# Mutating a nanobody against a prolyl 4-hydroxylase domain protein

The target was the prolyl 4-hydroxylase alpha subunit Fe(2+) 2OG dioxygenase domain-containing protein from Arenimonas.

Target sequence, possibly a single domain: MFNARPYVQTIALPGGHHCLVVDNALAEPERWRTLASKHAAQFFVDPHAGYPVRRLELPGPVLTAMDVFFSETFRDRMGFRRVVHGQGWLSLATAAAATPSRASSSGSGQGIGVMSLCLFDDPGLGGMVFPASLFPGDEPPLRVEARYNRLMVFDGASWHAPDIPASGVLADDPAQGRLSLDARFTCRRRLA

Starting nanobody, numbered sequentially along the chain: DVQLVESGGGLVQAGGSLRVSCAASGRTSDISAMGWFRQAPGKEREFVAAINLLADMTYYADSVKGRFTISRDSAKNTVYLQMNSLKPEDTAVYYCAAQDLSLFVFSLGADGFDYWGQGTQVTVSS

Predicted structure:
């Protein structure tokens, strides 16, 4: 599924967090774009995603492959331990987010590792933006650019949103739209 | 369309090893699985091995488990069947097969495979 020996870049985020970036993450990214188009009618609106999006749930074998890659490559670098729960989707953005969001777990000593892999080749559809807070301040937001087959991995505690231009027009067809391969992993945090 | 071309068949002594290859060409992003079937004279075509291209999961018939290994080279759209500890019962025409792309449907029966090669003969002498 994923290329062997990924090169992991680290990008500092506001608030002492970081985003891990891997270019050329999937071995065969075109197969995933074709798959999304074949299942276009099965995408559903997800009101809990933190932005306007339609999603297609990933089957167990695929989610397991994503968990293995997350756990071997990113989990320890993010200060996470054992994965206790995971969810994965193909995601098709339908509009720009109204506000940044963050993902949290209700469990003490838990966090959420977020994976988002870009499956579109128009960088004008936007990457990810990481503001320091929801309020105006002196610290500027950090922007990570979209790149075809680029994987971003970050702690869900960071404020984040898809960096979709307000004037942007998003296609309903997964092959032409802002398509991503996404996962969220609920993890134990490392103890100090 | 997807085209499948087998190679590497031949004659081998019992207990020997042989590697067969299957190259996929054409619309290769339109498949989600590749595998091998075999047919001996007077017998029905039977499943040998398959690989799920979405998650790299492998599956084997009980008769070949521990002796045969399926693998792939994603850059070349090629799957390999390494056949070790060959027996005269392994003598057959070996067919490469592929499944049309689907997220949710995966079958190991011959009727679940949409594309077929022409086959390559493997003969194991006693």
């Amino acid at each position: 599924m994923f290329n062997a020996r990924p090169y992991v870049q680290t990008i500092a985020l506001p608030g002492g967090h970081h985003c891990l970036v891997v270019d050329n993450a999937l071995a065969e990214p075109e197969r995933w774009r074709t798959l999304a188009s074949k299942h276009a009618a099965q995408f559903f609106v997800d009101p809990h995603a933190g932005y306007p999006v339609r999603r297609l749930e990933l089957p167990g074998p695929v989610l397991t492959a994503m968990d293995v890659f997350f756990s071997e490559t990113f989990r320890d670098r993010m200060g996470f331990r054992r994965v206790v729960h995971g969810q994965g989707w193909l995601s098709l953005a339908t509009a720009a987010a109204a506000t940044p969001s963050r993902a949290s777990s209700s469990g003490s000593g838990q966090g959420i590792g977020v994976m988002s892999l870009c499956l579109f080749d128009d960088p004008g559809l936007g990457g990810m933006v990481f503001p320091a807070s929801l309020f105006p301040g002196d610290e500027p937001p950090l922007r990570v650019e979209a790149r075809y087959n680029r994987l971003m991995v970050f702690d869900g505690a960071s404020w984040h949103a898809p960096d979709i231009p307000a004037s942007g027009v998003l296609a309903d067809d997964p092959a032409q739209g802002r398509l991503s391969l996404d996962a969220r992993f609920t993890c134990r945090r490392r103890l100090a | 369309d997807v085209q499948l071309v087998e190679s590497g068949g031949g004659l081998v002594q019992a207990g020997g090893s042989l590697r067969v290859s299957c190259a996929a060409s054409g619309r290769t992003s339109d498949i989600s699985a590749m595998g091998w079937f075999r047919q001996a004279p007077g017998k029905e075509r039977e499943f040998v091995a398959a690989i799920n291209l979405l998650a790299d999961m492998t599956y084997y018939a009980d008769s070949v488990k521990g002796r045969f290994t399926i693998s792939r080279d994603s850059a070349k759209n090629t799957v390999y069947l390494q056949m070790n500890s060959l027996k005269p019962e392994d003598t057959a025409v070996y067919y490469c097969a592929a499944q049309d792309l689907s997220l949710f449907v995966f079958s190991l029966g011959a009727d679940g495979f949409d594309y077929w090669g022409q086959g390559t003969q493997v003969t194991v002498s006693s």

All structures, and all verdicts on whether a mutation strengthened, weakened or maintained binding, came from computation rather than measurement.

Round 1. A55I, in CDR2, had a large positive predicted effect and entered the working design. Alanine had touched only the target's Pro61, whereas isoleucine also reached Val62 and Ala65 on the same helix. Fuller coverage of this nonpolar patch probably outweighed the loss of contact between the binder's Met57 and Pro61.

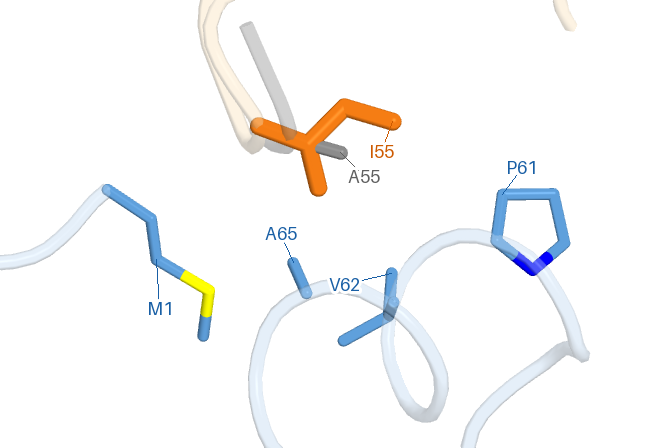
A55I beside target Met1, Pro61, Val62 and Ala65, with the old side chain gray, the new one orange and target residues blue. Dashes in these pictures mark polar contacts in a single prediction; some don't hold up in repeat predictions, and the text doesn't count them.

Round 2. L101Q, in CDR3, was disfavored by the calculation. Leucine had lain along the target's helical Arg31, Thr34, Leu35 and Lys38. Glutamine hydrogen-bonded to the Arg31 backbone but packed only against Leu35 and Lys38. The polar bond apparently could not repay the lost packing, and leucine stayed.

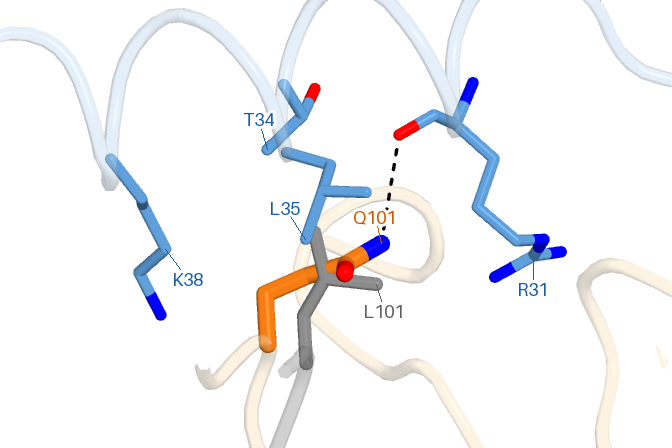
L101Q beside target Arg31, Thr34, Leu35 and Lys38.

Round 3. For D56S, in CDR2, the predicted effect was negative. Both residues hydrogen-bonded to the backbone of target Met1, so that contact did not explain the result. The mutation also removed a negative charge, and the binder's framework Ser74 lost contact with target Glu28. Aspartate was retained.

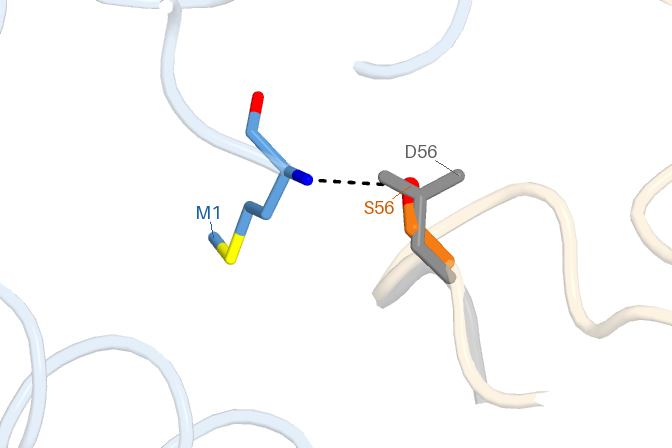
D56S beside target Met1.

Round 4. The calculation disfavored S102G, in CDR3, and it was dropped. Serine and glycine alike only grazed target Leu35 and His39. However, the binder's Leu54, Leu101 and Leu103 lost contact with target Leu35, Arg31 and Leu58, respectively, perhaps because glycine's flexibility unsettled the loop and its neighbors.

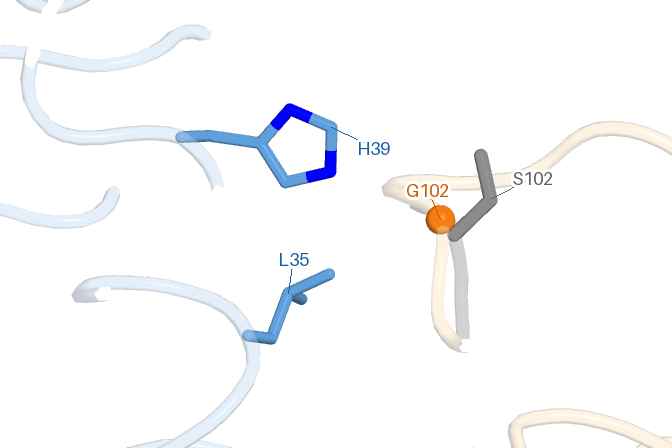
S102G beside target Leu35 and His39.

Round 5. L53Q, in CDR2, had a negative predicted effect and was set aside. Leucine had rested against target Arg31, while glutamine merely brushed Arg31 and Glu28, and the binder's Ser74 left Glu28. Arginine has a hydrocarbon stem below its charged tip, which may suit a nonpolar partner.

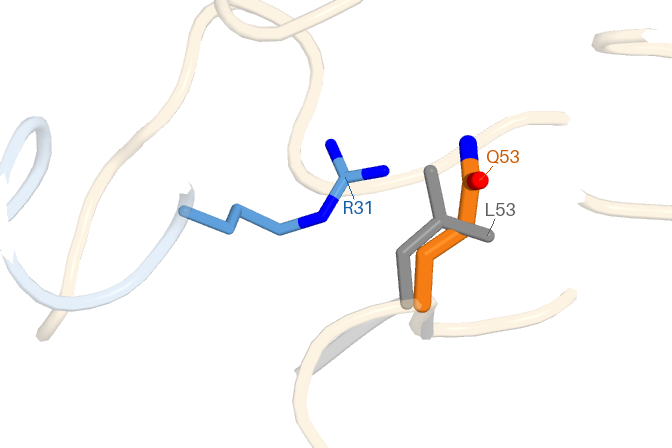
L53Q beside target Arg31.

Round 6. L54K, in CDR2, was strongly disfavored and was discarded. Leucine had nestled against the target's Arg31, Trp32 and Leu35, but the lysine variant could not be placed reliably on the target. A positive charge would plausibly be unwelcome among nonpolar side chains and next to an arginine.

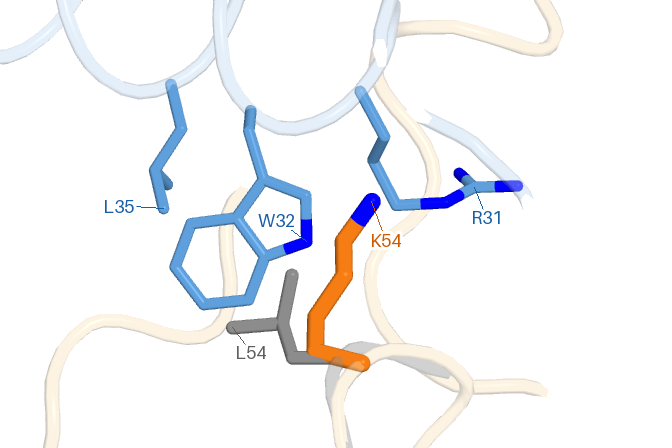
L54K, laid onto the earlier design's pose, beside target Arg31, Trp32 and Leu35.

Round 7. The predicted effect of L54G was strongly negative, so leucine remained. No dependable binding geometry emerged, leaving no new contacts to interpret. Glycine has no side chain and presumably could not fill the space against target Arg31, Trp32 and Leu35.

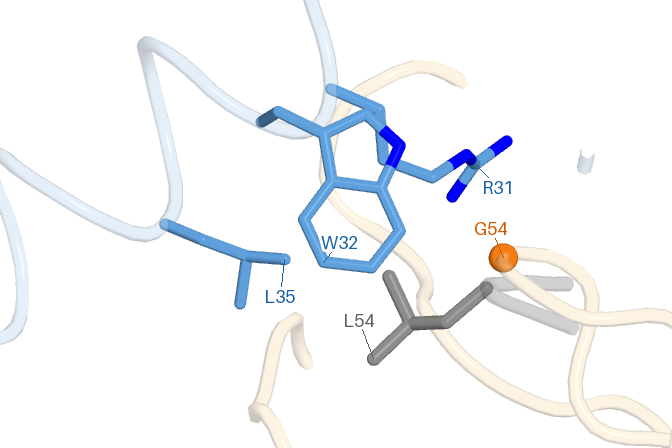
L54G beside target Arg31, Trp32 and Leu35.

Round 8. S102D was favored by the calculation and joined the working design. Like serine, aspartate scarcely met target Leu35 and His39, but the binder's neighboring Leu101 exchanged packing against target Lys38 for a backbone hydrogen bond to it. The benefit may have been indirect, arising from loop shape or longer-range attraction to that lysine.

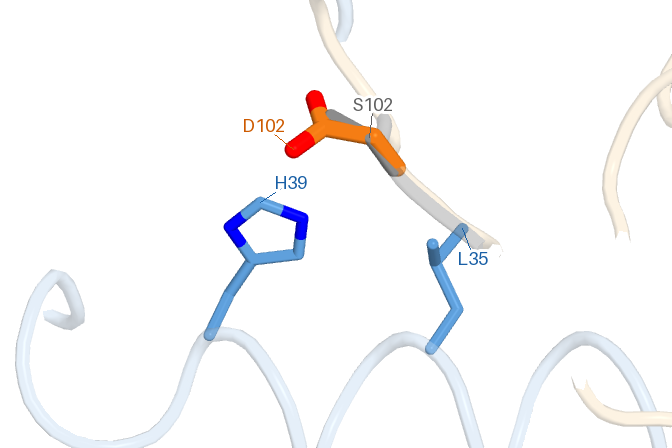
S102D beside target Leu35 and His39.

Round 9. L54Y had a large negative predicted effect and was not kept. Leucine's fit against target Arg31, Trp32 and Leu35 gave way to a complex too uncertain to interpret. Tyrosine's rigid ring and hydroxyl may have been too bulky or too polar for this site.

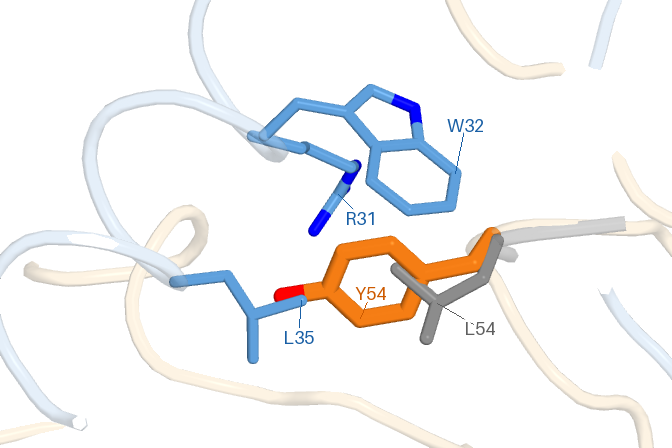
L54Y beside target Arg31, Trp32 and Leu35.

Round 10. The calculation disfavored I55L, leaving isoleucine in place. Leucine still met target Pro61 and Val62 but missed Ala65. These side chains are isomers, so the result suggests that the position of the branch mattered for covering this helix.

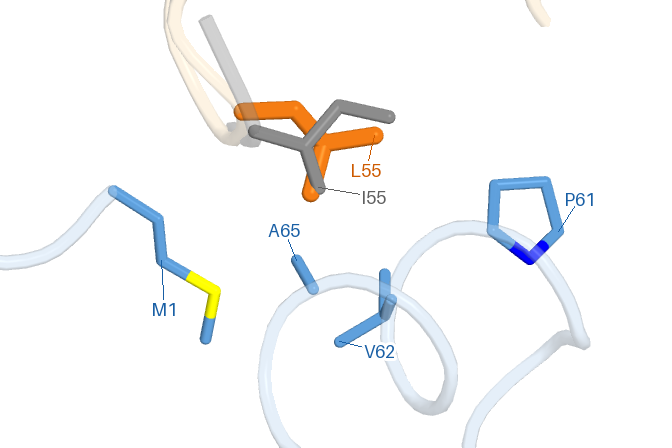
I55L beside target Met1, Pro61, Val62 and Ala65.

Round 11. L53V was about neutral in the calculation, and the working design kept leucine. Valine leaned on target Arg31 as leucine had. Taken with the glutamine result, this suggested that nonpolar character counted for more here than exact length.

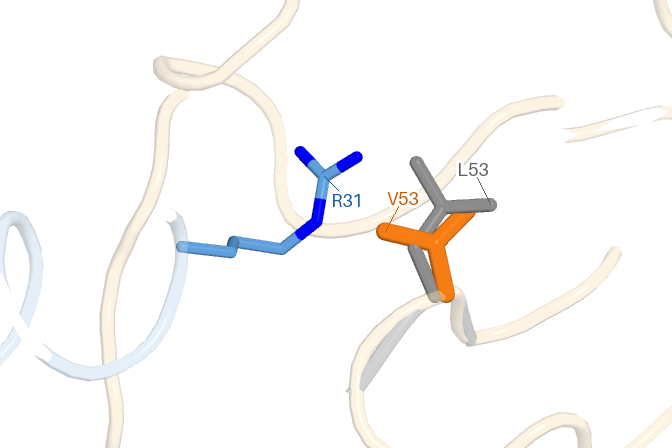
L53V beside target Arg31.

Round 12. For I55M, the predicted effect was strongly negative, and isoleucine stayed. Methionine held on to target Pro61 and Val62 and lost Ala65, just as leucine had. The contacts did not explain the steeper penalty, though ordering a more flexible side chain may have added a cost.

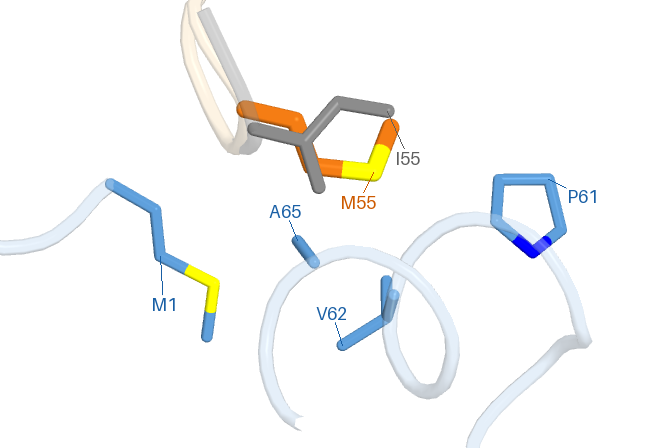
I55M beside target Met1, Pro61, Val62 and Ala65.

Round 13. F104W, in CDR3, was heavily disfavored and was dropped. Both rings lay against target His39, Leu56 and Pro59. The binder's Leu103, however, lost its packing against His39, while its Leu101 regained packing against target Lys38. The larger ring may have crowded its neighbor without finding new partners.

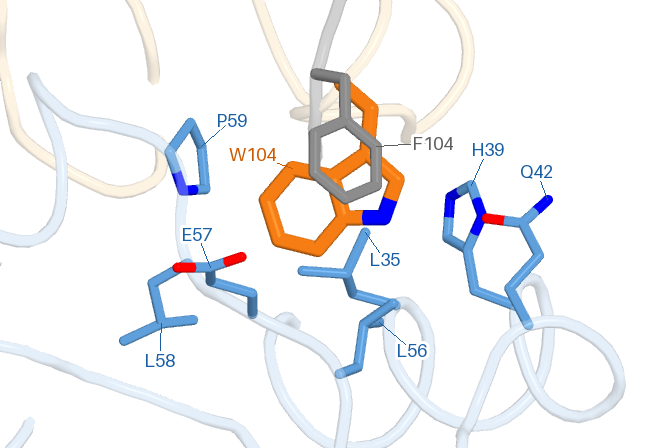
F104W beside target Leu35, His39, Gln42, Leu56, Glu57, Leu58 and Pro59.

Round 14. L103Y, in CDR3, had a strongly negative predicted effect. Leucine had contacted target Leu35, His39, Leu56, Leu58 and Pro59 and made a backbone hydrogen bond to His39, whereas tyrosine only skimmed His39. The binder's Leu101 traded its hydrogen bond to target Lys38 for packing, and its Phe104 reached target Leu58. Tyrosine probably did not fit the hollow, and leucine was kept.

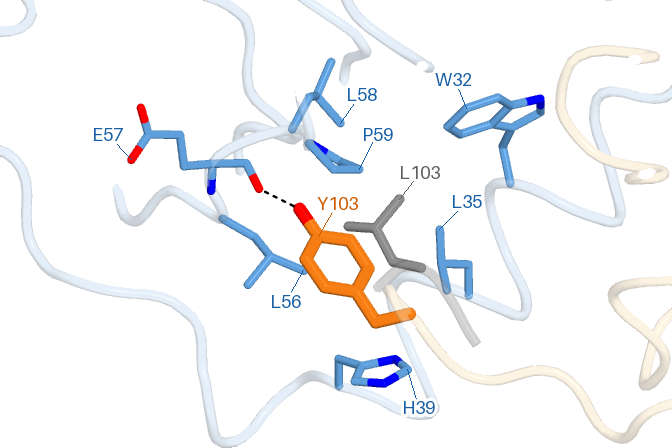
L103Y beside target Trp32, Leu35, His39, Leu56, Glu57, Leu58 and Pro59.

Round 15. D100E, in CDR3, left predicted binding essentially unchanged and was not adopted. Aspartate had hardly reached target Lys38, while the longer glutamate lay against it and formed a salt bridge. The binder's Leu101 lost its backbone hydrogen bond to the same lysine, so gain and loss may have canceled.

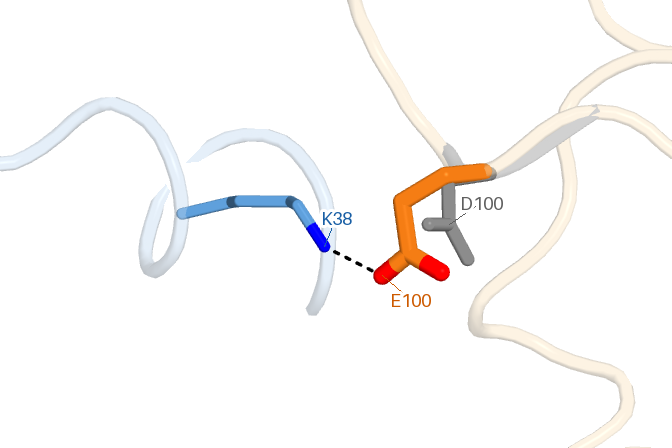
D100E beside target Lys38.

Round 16. For S29L, in CDR1, the predicted effect was positive, and the mutation was carried forward. Serine had made only glancing contact with target Glu30, Arg31 and Thr34. Leucine settled against Glu30 and Arg31, probably using the nonpolar parts of these charged residues. The binder's Leu103 also gained contact with target Trp32.

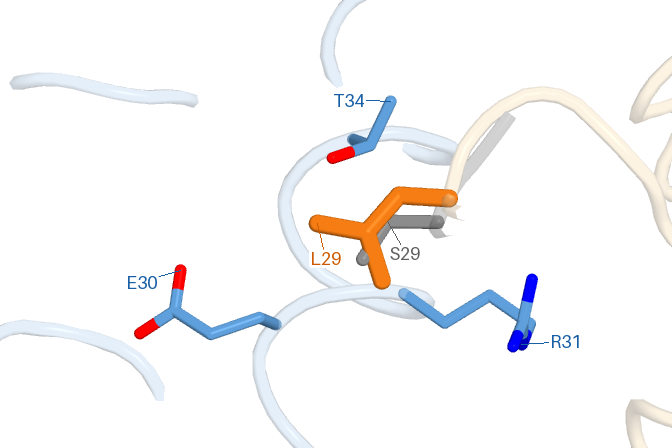
S29L beside target Glu30, Arg31 and Thr34.

Round 17. L101V was disfavored by the calculation and was set aside. In the current working design, leucine spanned target Arg31, Thr34, Leu35 and Lys38. Valine made a backbone hydrogen bond to Lys38 but packed only against Leu35, and the binder's Leu103 lost target Trp32. Valine seemed too short to cover the helix.

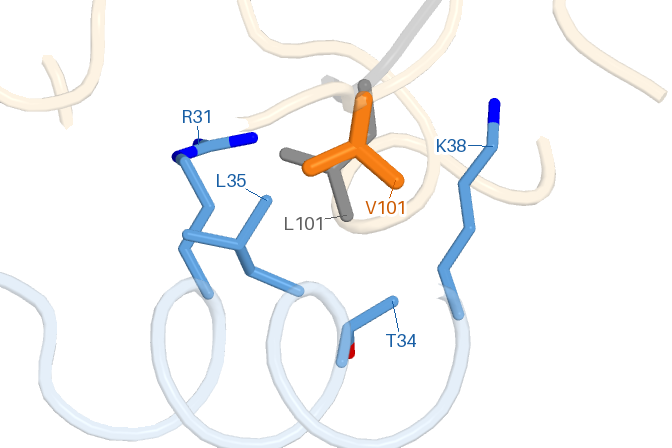
L101V beside target Arg31, Thr34, Leu35 and Lys38.

Round 18. The calculation strongly disfavored L54H, so leucine stayed. Histidine preserved the contacts with target Arg31, Trp32 and Leu35 and added a hydrogen bond to the Arg31 backbone. Around it, the binder's Ile55 and Phe104 gained target Trp32, and Phe104 also gained Leu35. Meanwhile, the binder's Leu101 lost target Arg31, and its Leu103 lost target Trp32 and Leu58. Burying a polar ring and shifting these leucines may have cost more than the new contacts returned.

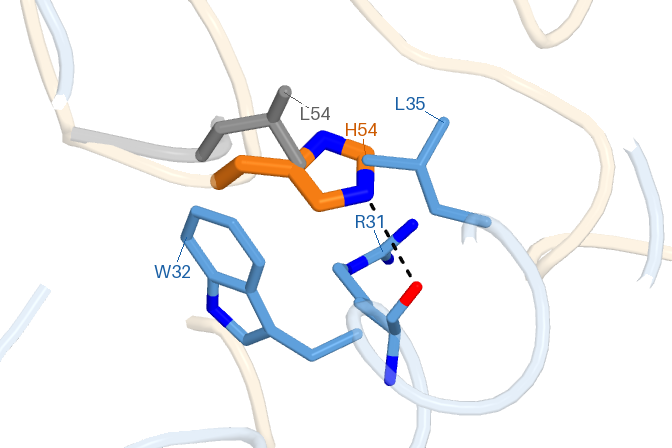
L54H beside target Arg31, Trp32 and Leu35.

The best design overall combined S29L, A55I and S102D. The calculation strongly favored it over the starting nanobody, and its interface was predicted with confidence.

Final sequence: DVQLVESGGGLVQAGGSLRVSCAASGRTLDISAMGWFRQAPGKEREFVAAINLLIDMTYYADSVKGRFTISRDSAKNTVYLQMNSLKPEDTAVYYCAAQDLDLFVFSLGADGFDYWGQGTQVTVSS

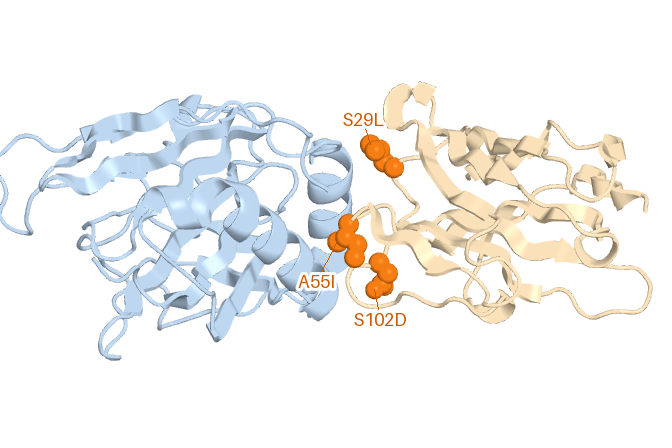
The final complex, with the target pale blue, the binder pale orange and side chains that differ from the start as orange spheres.

Against this target, the predictions favored closely fitted nonpolar side chains. The binder's Leu54 and Leu101 covered the target helix bearing Arg31 and Leu35, while its Leu103 and Phe104 bridged target His39, Leu56 and Pro59. Binder position 55 did best with isoleucine, the only residue tried there that reached target Ala65. Around target Arg31, the predictions preferred leucine at binder position 29 and accepted leucine or valine at 53. They also preferred aspartate to serine at binder positions 56 and 102. Polar support present at both start and finish included backbone hydrogen bonds from the binder's Thr28 and Ile31 to target Arg31, and a salt bridge from its Arg72 to target Glu28.

In the binder, the predictions argued against lysine, glycine, tyrosine or histidine at 54, leucine or methionine at 55, glutamine at 53 or 101, valine at 101, glycine at 102, and bulkier aromatic residues at 103 and 104. An added hydrogen bond or salt bridge did not guarantee better predicted binding, especially when it displaced an existing contact.